The nanobody covers a mostly helical surface of a DjlA N-terminal domain-containing co-chaperone protein from Pseudomonadota, including two loops that carry acidic residues. All structures and binding outcomes here are computed, and none comes from an assay.

Target: MLARRELDAQEALVCTMVLVAAADGRMSDREIGVMSGLVQTLPVFHTFSSEQLQSATGMAAELLGQEDGLAQAARLIRAALGDRLRETAYALACEVIAADHAVGQTALQMLDFVRTELHLDPLVAAALERGVRARYQTA

Starting nanobody: QVQLVESGGGLVQPGGSLRLSCAASRSISGFVAVGWYRQAPGKERESVASHTLGYFEHYADSVKGRFTISRDNAKNTVYLQMNSLKPEDTAVYYCTTKDGFRPRRSWGQGTQVTVSS

Folding the sequences together gives this model.
């Protein structure tokens, strides 16, 4: 079977969220719920249905299960996203981490991998991390 | 390095059932993917069933509704329940796993399934 050759931008954003959500090798209804909430509220996902989210999430999972799947995912995401949407992708990855309070070392390593593979300016990445974290602070 | 040992293959009549087991040498709870491939003589190895991220199941169209993948994390074992077997299911069945996001999959030695009268 031929590997998937291209992602559209919405699929690439979902795939980015899956990388971070499943950084420990597993996903659950909790992580899918977090992703669903983000997709429902953002303009970039205008007209993106729950069926498309389920399909894109499943495709991303299958890709990650292949030989060199993480490297392939990174290449496909990078090819699908221009500079502005790479910032969006990183912001979404930060959101997934912030909403999932079970943050471990593997999730932080995956976030660093995403930043690196998207070729983000370190100052931009730090600003996005901090801006997202501010939304989840308490007292 | 994980070692995978398949068992449960054999000769069965058309319409029969078999349950394949794949014992892993260590915990499979963190594996990104577990699955079954098969290879018939003269054909390329093909995916039969997979379970990824502990959540998604995928099946080849030719086996949908007849085969079920499952896992028992306590026993570090992956199963393939094969029902309504047909002669075209005759193949060597291989267990495969992917540990985390490491680049390479691990493969078992295979177990022969033969469906014939």
């Amino acid at each position: 079977m031929l590997a998937r050759r291209e992602l559209d931008a919405q699929e690439a954003l979902v795939c980015t969220m899956v990388l971070v959500a499943a950084a420990d090798g597993r996903m659950s209804d909790r992580e899918i719920g977090v992703m669903s909430g983000l997709v429902q509220t953002l303009p970039v996902f205008h007209t993106f249905s729950s069926e498309q989210l389920q399909s894109a999430t499943g495709m991303a999972a299958e890709l990650l299960g292949q030989e060199d799947g993480l490297a392939q995912a990174a290449r496909l995401i990078r090819a699908a996203l221009g500079d502005r949407l790479r910032e969006t992708a990183y912001a979404l990855a930060c959101e997934v981490i912030a909403a999932d309070h079970a943050v471990g070392q593997t999730a932080l390593q995956m976030l660093d991998f995403v930043r690196t593979e998207l070729h983000l300016d370190p100052l931009v990445a730090a600003a996005l991390e901090r801006g997202v974290r501010a939304r989840y602070q308490t007292a | 390095q994980v070692q995978l040992v398949e068992s449960g293959g054999g000769l069965v009549q058309p319409g029969g059932s078999l349950r394949l087991s794949c014992a892993a040498s260590r915990s499979i709870s963190g594996f990104v993917a577990v699955g079954w491939y098969r290879q018939a003589p003269g054909k390329e190895r093909e995916s039969v069933a997979s379970h990824t991220l502990g959540y998604f199941e995928h099946y080849a169209d030719s086996v949908k509704g007849r085969f079920t993948i499952s896992r028992d994390n306590a026993k570090n074992t992956v199963y393939l329940q094969m029902n309504s077997l047909k002669p075209e299911d005759t193949a060597v069945y291989y267990c495969t796993t992917k540990d985390g996001f490491r680049p390479r999959r691990s493969w078992g030695q295979g177990t022969q399934v033969t469906v014939s009268s």

Numbering is sequential along each chain rather than by an antibody scheme. The nanobody's CDR2 lies along the target's Asp24–Ser28 loop and the helix around Ala61, while CDR3 meets the Gln66–Asp68 loop and Met110. Each variant is built on and compared with the parent, the best design so far.

## Variant 1: Y55R/G100V

Should Y55R/G100V be adopted, the target is predicted to be held far more tightly. In CDR2, Tyr55 hydrogen-bonds to target Asp29, whereas Arg55 forms a salt bridge there and hydrogen-bonds to the target's Met27 backbone. In CDR3, Val100 reaches target Leu64 and Met110, where glycine had no steady contact. Charge pairing and hydrophobic burial may both contribute. This becomes the parent.

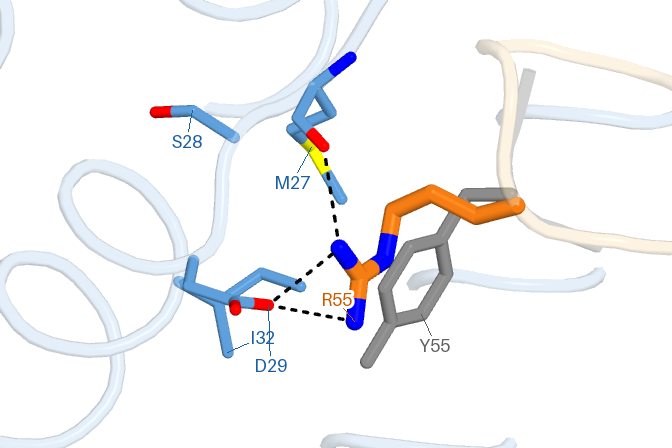
Y55R beside target Met27, Asp29 and Ile32, with the old side chain gray, the new one orange and target residues blue. In every panel, a dashed line is a polar contact in that particular model; the discussion ignores those that don't recur across predictions.

## Variant 2: K98T/R105N

For K98T/R105N, the computed call is far worse. Lys98 lies against target Gly65 and Gln66, but threonine only grazes Leu64. Asn105 trades arginine's hydrogen bonds with target Gly65 and Glu67 for ones with Asp68. Removing two long, positive CDR3 side chains beside an acidic loop may be the cost. The parent stays.

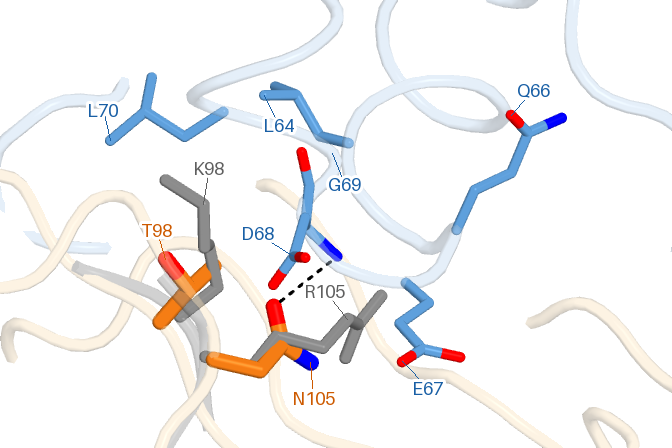
K98T/R105N near target Leu64 and Gln66–Leu70, with the old binder laid onto the new pose.

## Variant 3: G30H/K98T

With G30H/K98T, binding is expected to decrease. CDR1 position 30 only skims target Asp24 and Gly25 either way. Thr98 hydrogen-bonds to the target's Gly65 backbone but loses Gln66. Lysine's reach or glycine's flexibility may be missed, and neither mutation is kept.

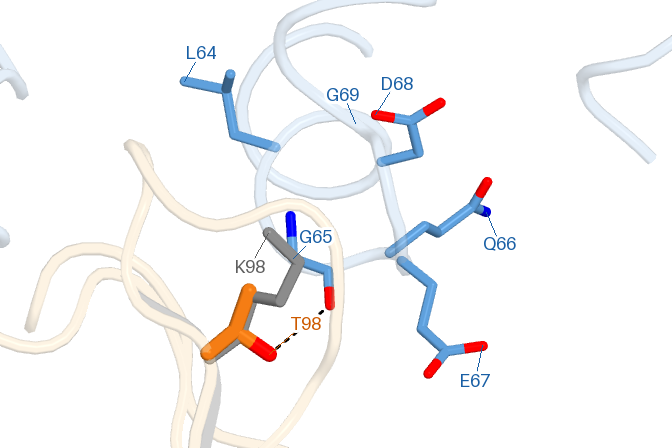
K98T beside target Leu64–Gly69.

## Variant 4: V100G/R102E

The V100G/R102E variant is modelled as associating less readily than the parent. Gly100 gives up target Leu64 and Met110, and the binder's Phe101 loses target Thr106 and Gln109. Position 102 has no steady contact either way, so the lost valine is the likelier cause, though the charge reversal could matter. The parent stands.

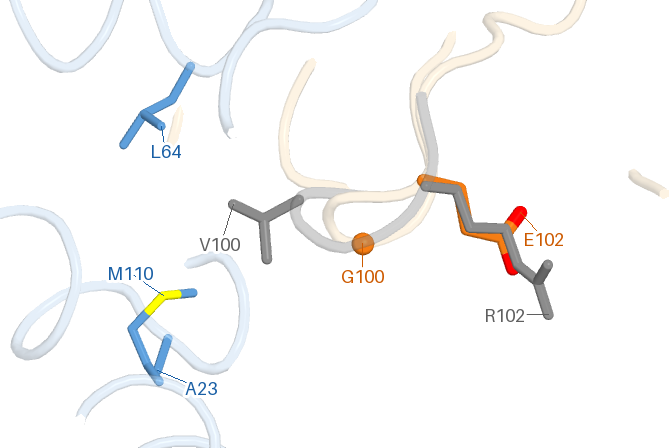
V100G/R102E with target Ala23, Leu64 and Met110.

## Variant 5: G54E/H58F

So here's the deal with G54E/H58F: it is predicted to bind better. Both changes are in CDR2. Glu54 rests against target Arg26, which glycine only brushed. Phe58 covers target Ala61 and Glu62, where histidine had no steady contact, and a flat hydrophobic ring plausibly suits that helix face. Both mutations carry forward.

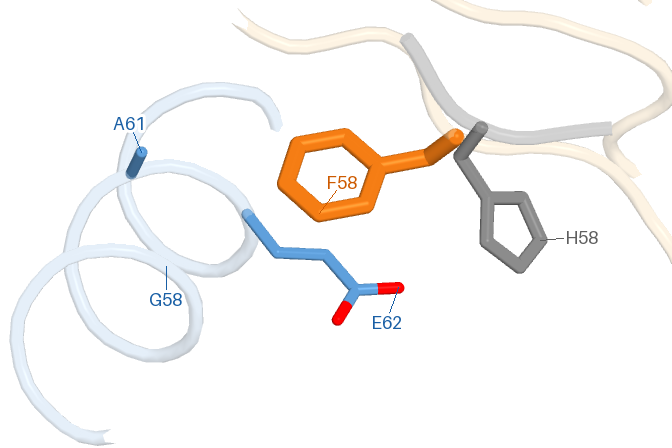
H58F beside target Gly58, Ala61 and Glu62.

## Variant 6: T52V/V100L

The expected consequence of T52V/V100L is roughly preserved binding. Val52 in CDR2 adds target Gly65 to threonine's contact with Ala61. Leu100 reaches target Ala23 and Leu64 as well as Met110, valine's remaining partner in this parent. The binder's Lys98 loses target Gly65, however, and the extra contacts bring no net gain. The parent stays.

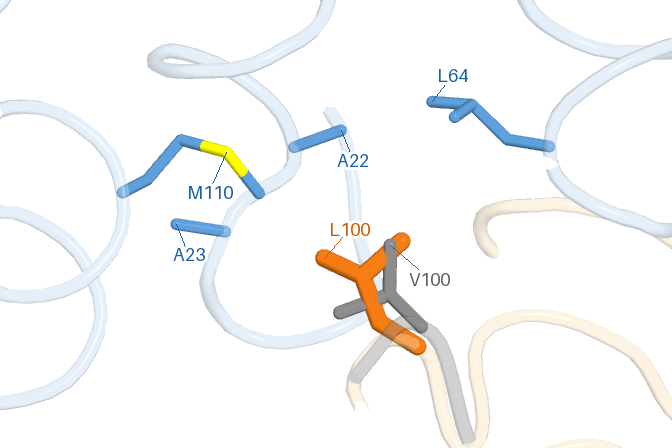
V100L among target Ala22, Ala23, Leu64 and Met110.

## Variant 7: V32H/T52M

Should V32H/T52M be adopted, the predicted hold on the target is far weaker. Val32 in CDR1 sits against target Leu64, while the more polar histidine only grazes Gly25. Met52 spreads over target Ala61, Glu62 and Gly65, and the binder's Phe58 loses Ala61. Lost hydrophobic contact and crowding are both plausible causes. Neither mutation is kept.

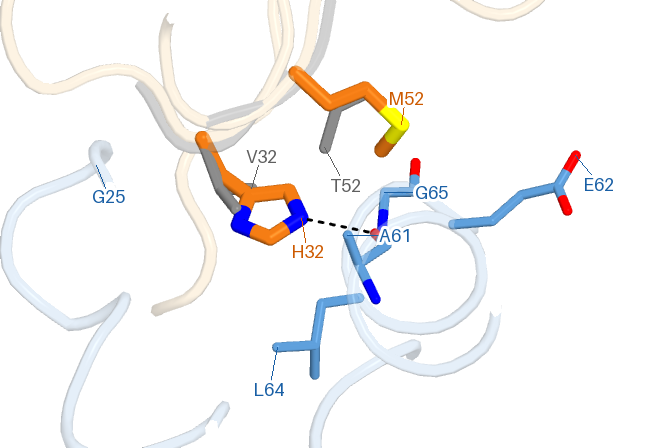
V32H/T52M near target Gly25, Ala61, Glu62, Leu64 and Gly65.

## Variant 8: V32A/L53W

For V32A/L53W, the modelled call is far worse. Ala32 falls short of target Leu64. In CDR2, Trp53 keeps leucine's contacts, including a backbone hydrogen bond with target Met27, and adds Val18 and Ala60. Yet the binder's Phe56, Lys98 and Val100 each lose contact, suggesting that the large ring or the missing valine disturbs the fit. The parent stands.

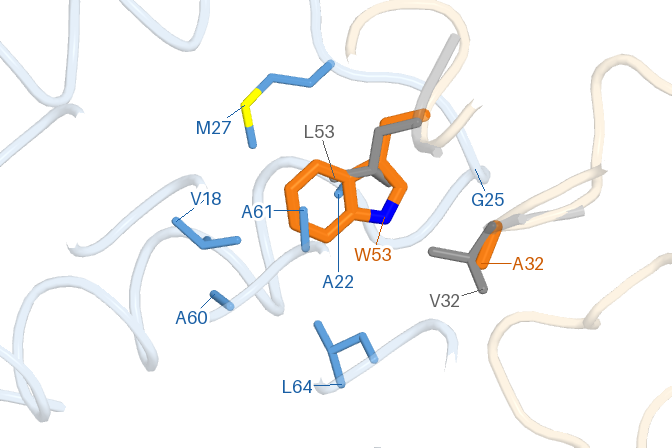
L53W/V32A among target Val18, Ala22, Met27, Ala60, Ala61 and Leu64.

## Variant 9: E54H/R104K

With E54H/R104K, binding is expected to stay about level. His54 leans on target Arg26 as glutamate did, so a negative charge seems unnecessary there. CDR3 position 104 remains positive and only skims target Glu67. The parent is retained.

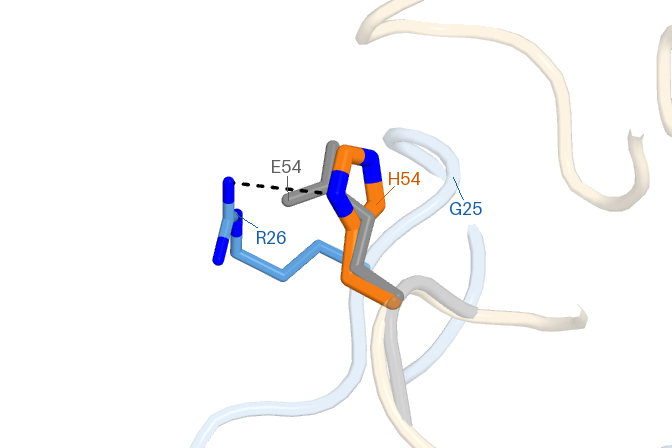
E54H beside target Gly25 and Arg26.

## Variant 10: E54Q/V100L

The E54Q/V100L variant is computed to associate about as readily as the parent. Neutral Gln54 keeps the contact with target Arg26. Leu100 adds target Ala23, Leu64 and Leu70 to Met110, again without benefit, which suggests valine already supplies enough hydrophobic bulk. Nothing carries forward.

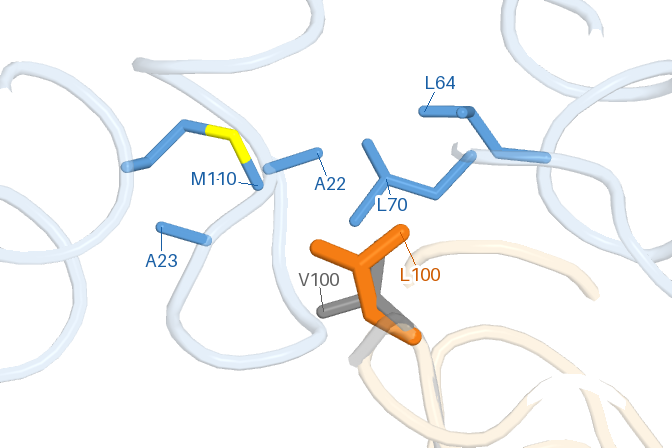
V100L among target Ala22, Ala23, Leu64, Leu70 and Met110.

## Variant 11: G30R/V32Y

Here's the deal with G30R/V32Y: predicted binding is far worse. Arg30 stays at the fringe of target Asp24 and Gly25. Tyr32 keeps target Leu64, adds Ala22, Ala61 and Gly65, and hydrogen-bonds to the Ala61 backbone. Meanwhile the binder's Leu53 loses target Ala61 and its Phe101 loses Leu70, so the ring may displace useful neighbours. The parent stays.

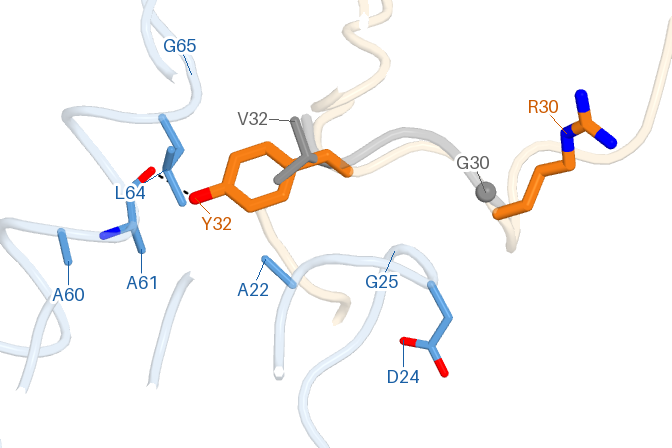
V32Y/G30R near target Ala22, Asp24, Gly25, Ala61, Leu64 and Gly65.

## Variant 12: R55D/V100I

The predicted consequence of R55D/V100I is weakened binding. Asp55 loses all of arginine's steady contacts and brings a like charge near target Asp29. The binder's Leu53 also loses its backbone hydrogen bond with target Met27. Ile100 adds target Ala23 and Leu64 much as leucine did, making position 55 the stronger suspect. Neither mutation is kept.

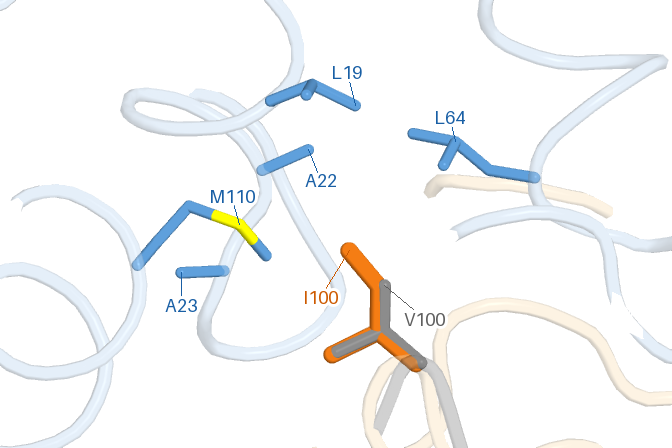
V100I among target Leu19, Ala22, Ala23, Leu64 and Met110.

## Variant 13: P103K/R105H

Should P103K/R105H be adopted, the target is expected to be held more tightly. Lys103 keeps proline's backbone hydrogen bond with target Asp68 and now also lies against that acidic residue, though without a salt bridge. His105 keeps the hydrogen bond to the target's Gly65 backbone and touches Gln66 as well as Glu67. Together they may fit this loop more closely, and they define the new parent.

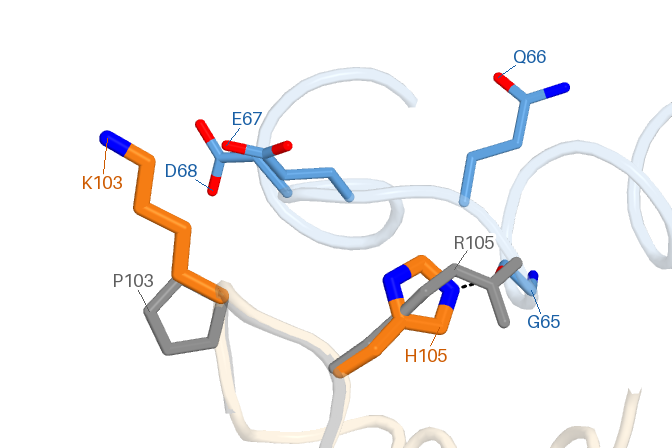
R105H/P103K along target Gly65–Asp68.

## Variant 14: V100Y/R104Y

For V100Y/R104Y, the computed call is far worse. Tyr100 extends beyond target Met110 to Leu19, Ala22, Ala23 and Leu64, hydrogen-bonding to the Leu19 backbone. Tyr104 loses arginine's faint contact with target Glu67, and the binder's Arg55 loses its hydrogen bond to target Met27. The ring at 100 may be too large, though the lost charge could contribute. The parent stands.

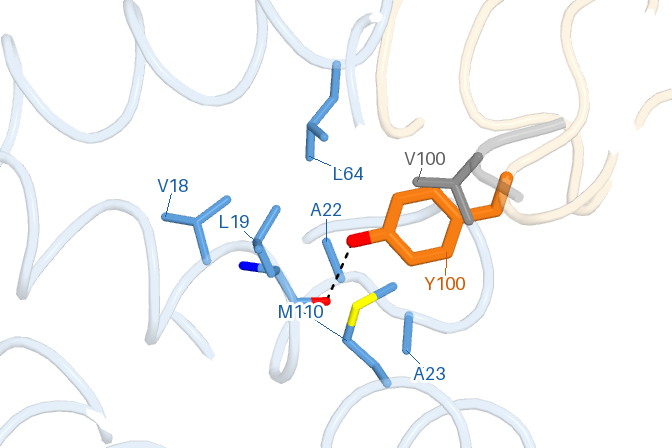
V100Y among target Leu19, Ala22, Ala23, Leu64 and Met110.

## Variant 15: T52S/K103F

With T52S/K103F, binding is expected to decrease. Ser52 touches target Ala61, which threonine only grazes in this parent. Phe103 keeps lysine's contacts with target Asp68 and adds Glu67. The contacts don't explain the drop, although an uncharged ring may suit these acidic neighbours less well. The parent stays.

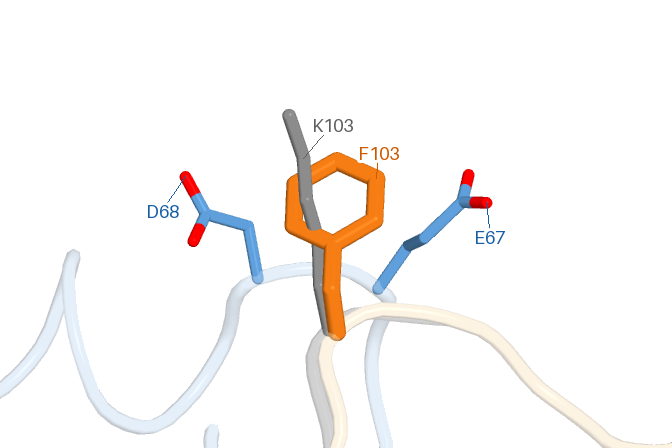
K103F beside target Glu67 and Asp68.

## Variant 16: R55L/F58I

The R55L/F58I variant is modelled as associating less readily. Leu55 cannot form the salt bridge with target Asp29 and only brushes Met27 and Ile32, while the binder's Leu53 again loses its backbone hydrogen bond. Ile58 keeps target Glu62 but uncovers Gly58 and Ala61. Either loss could account for the result, and both mutations are dropped.

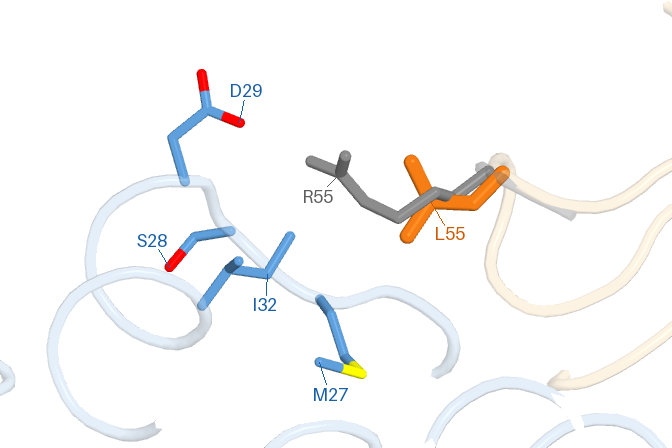
R55L beside target Met27, Ser28, Asp29 and Ile32.

## Variant 17: G30A/L53G

Here's the deal with G30A/L53G: it is predicted to bind far worse. The model finds no reliable placement, so the new contacts are unknown. In the parent, Leu53 nestles among target Ala22, Gly25, Arg26, Met27 and Ala61, while Gly30 is peripheral. Losing that hydrophobic anchor is the likelier explanation. The parent stands.

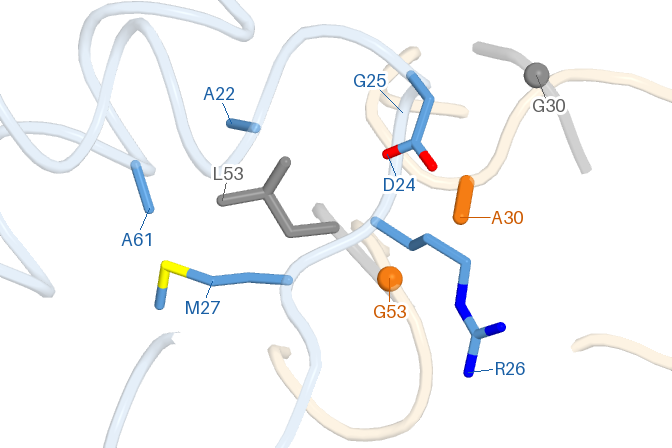
L53G/G30A near target Ala22, Asp24–Met27 and Ala61, with the variant laid onto the earlier design's pose.

## Variant 18: G30R/K98N

The expected consequence of G30R/K98N is greatly weakened binding. Arg30 again only skims target Asp24 and Gly25. Asn98 replaces lysine's contact with target Gly65 with hydrogen bonds to the backbone of Leu64, Gly65 and Gln66. But the binder's Val100 loses target Met110 and its Lys103 loses the hydrogen bond with Asp68, suggesting that CDR3 shifts unfavorably. The parent stays.

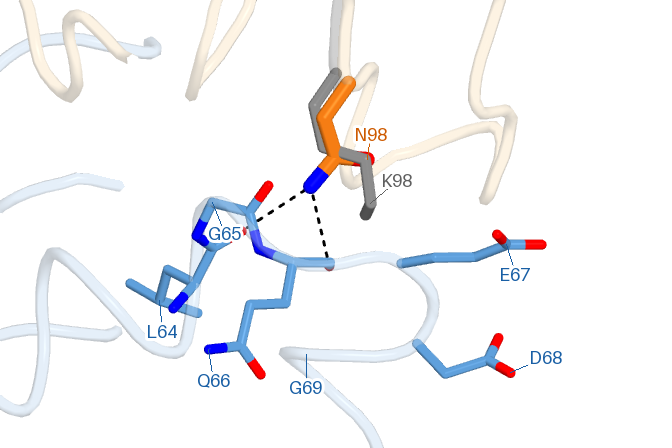
K98N beside target Leu64–Gly69.

## The final design and what the target wants

The best design is variant 13, carrying G54E/Y55R/H58F/G100V/P103K/R105H. Its modelled interface is confident, and it is predicted to bind far better than the starting nanobody.

Final nanobody: QVQLVESGGGLVQPGGSLRLSCAASRSISGFVAVGWYRQAPGKERESVASHTLERFEFYADSVKGRFTISRDNAKNTVYLQMNSLKPEDTAVYYCTTKDVFRKRHSWGQGTQVTVSS

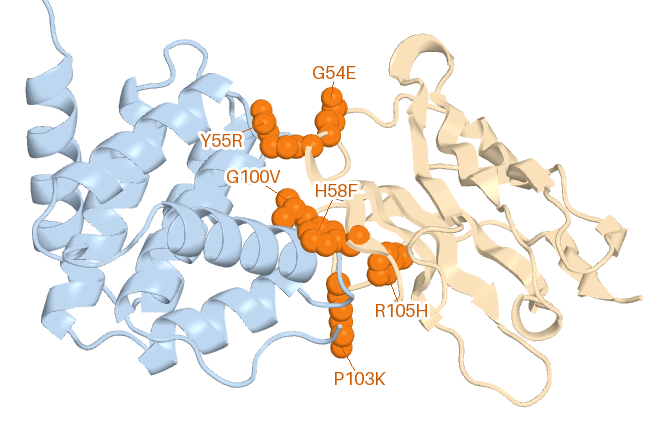
The whole final complex, with the target pale blue, the binder pale orange and side chains that differ from the start as orange spheres.

Because mutations came in pairs, single-position preferences are inferences. In CDR2, the predictions favor Leu53 as a hydrophobic anchor, Arg55 paired with target Asp29, and aromatic Phe56 and Phe58 over the helix around target Ala61. Position 54 accepts glutamate, glutamine or histidine, and position 52 threonine or valine.

In CDR3, they favor valine or leucine at 100 against target Met110, beside Phe101, which was never varied and meets target Leu70, Thr106, Gln109 and Met110. Lys98, Lys103 and His105 suit the target's Gly65–Asp68 stretch. In CDR1, they favor Val32 against target Leu64 and retaining Gly30, since every variant changing either fared worse.

The predictions argue against bulky rings at binder positions 32, 53 and 100, stripping the side chain from 53 or 100, shortening Lys98, and giving up the positive charge at 55. Extra contacts alone are a poor guide, especially when neighbouring residues lose theirs.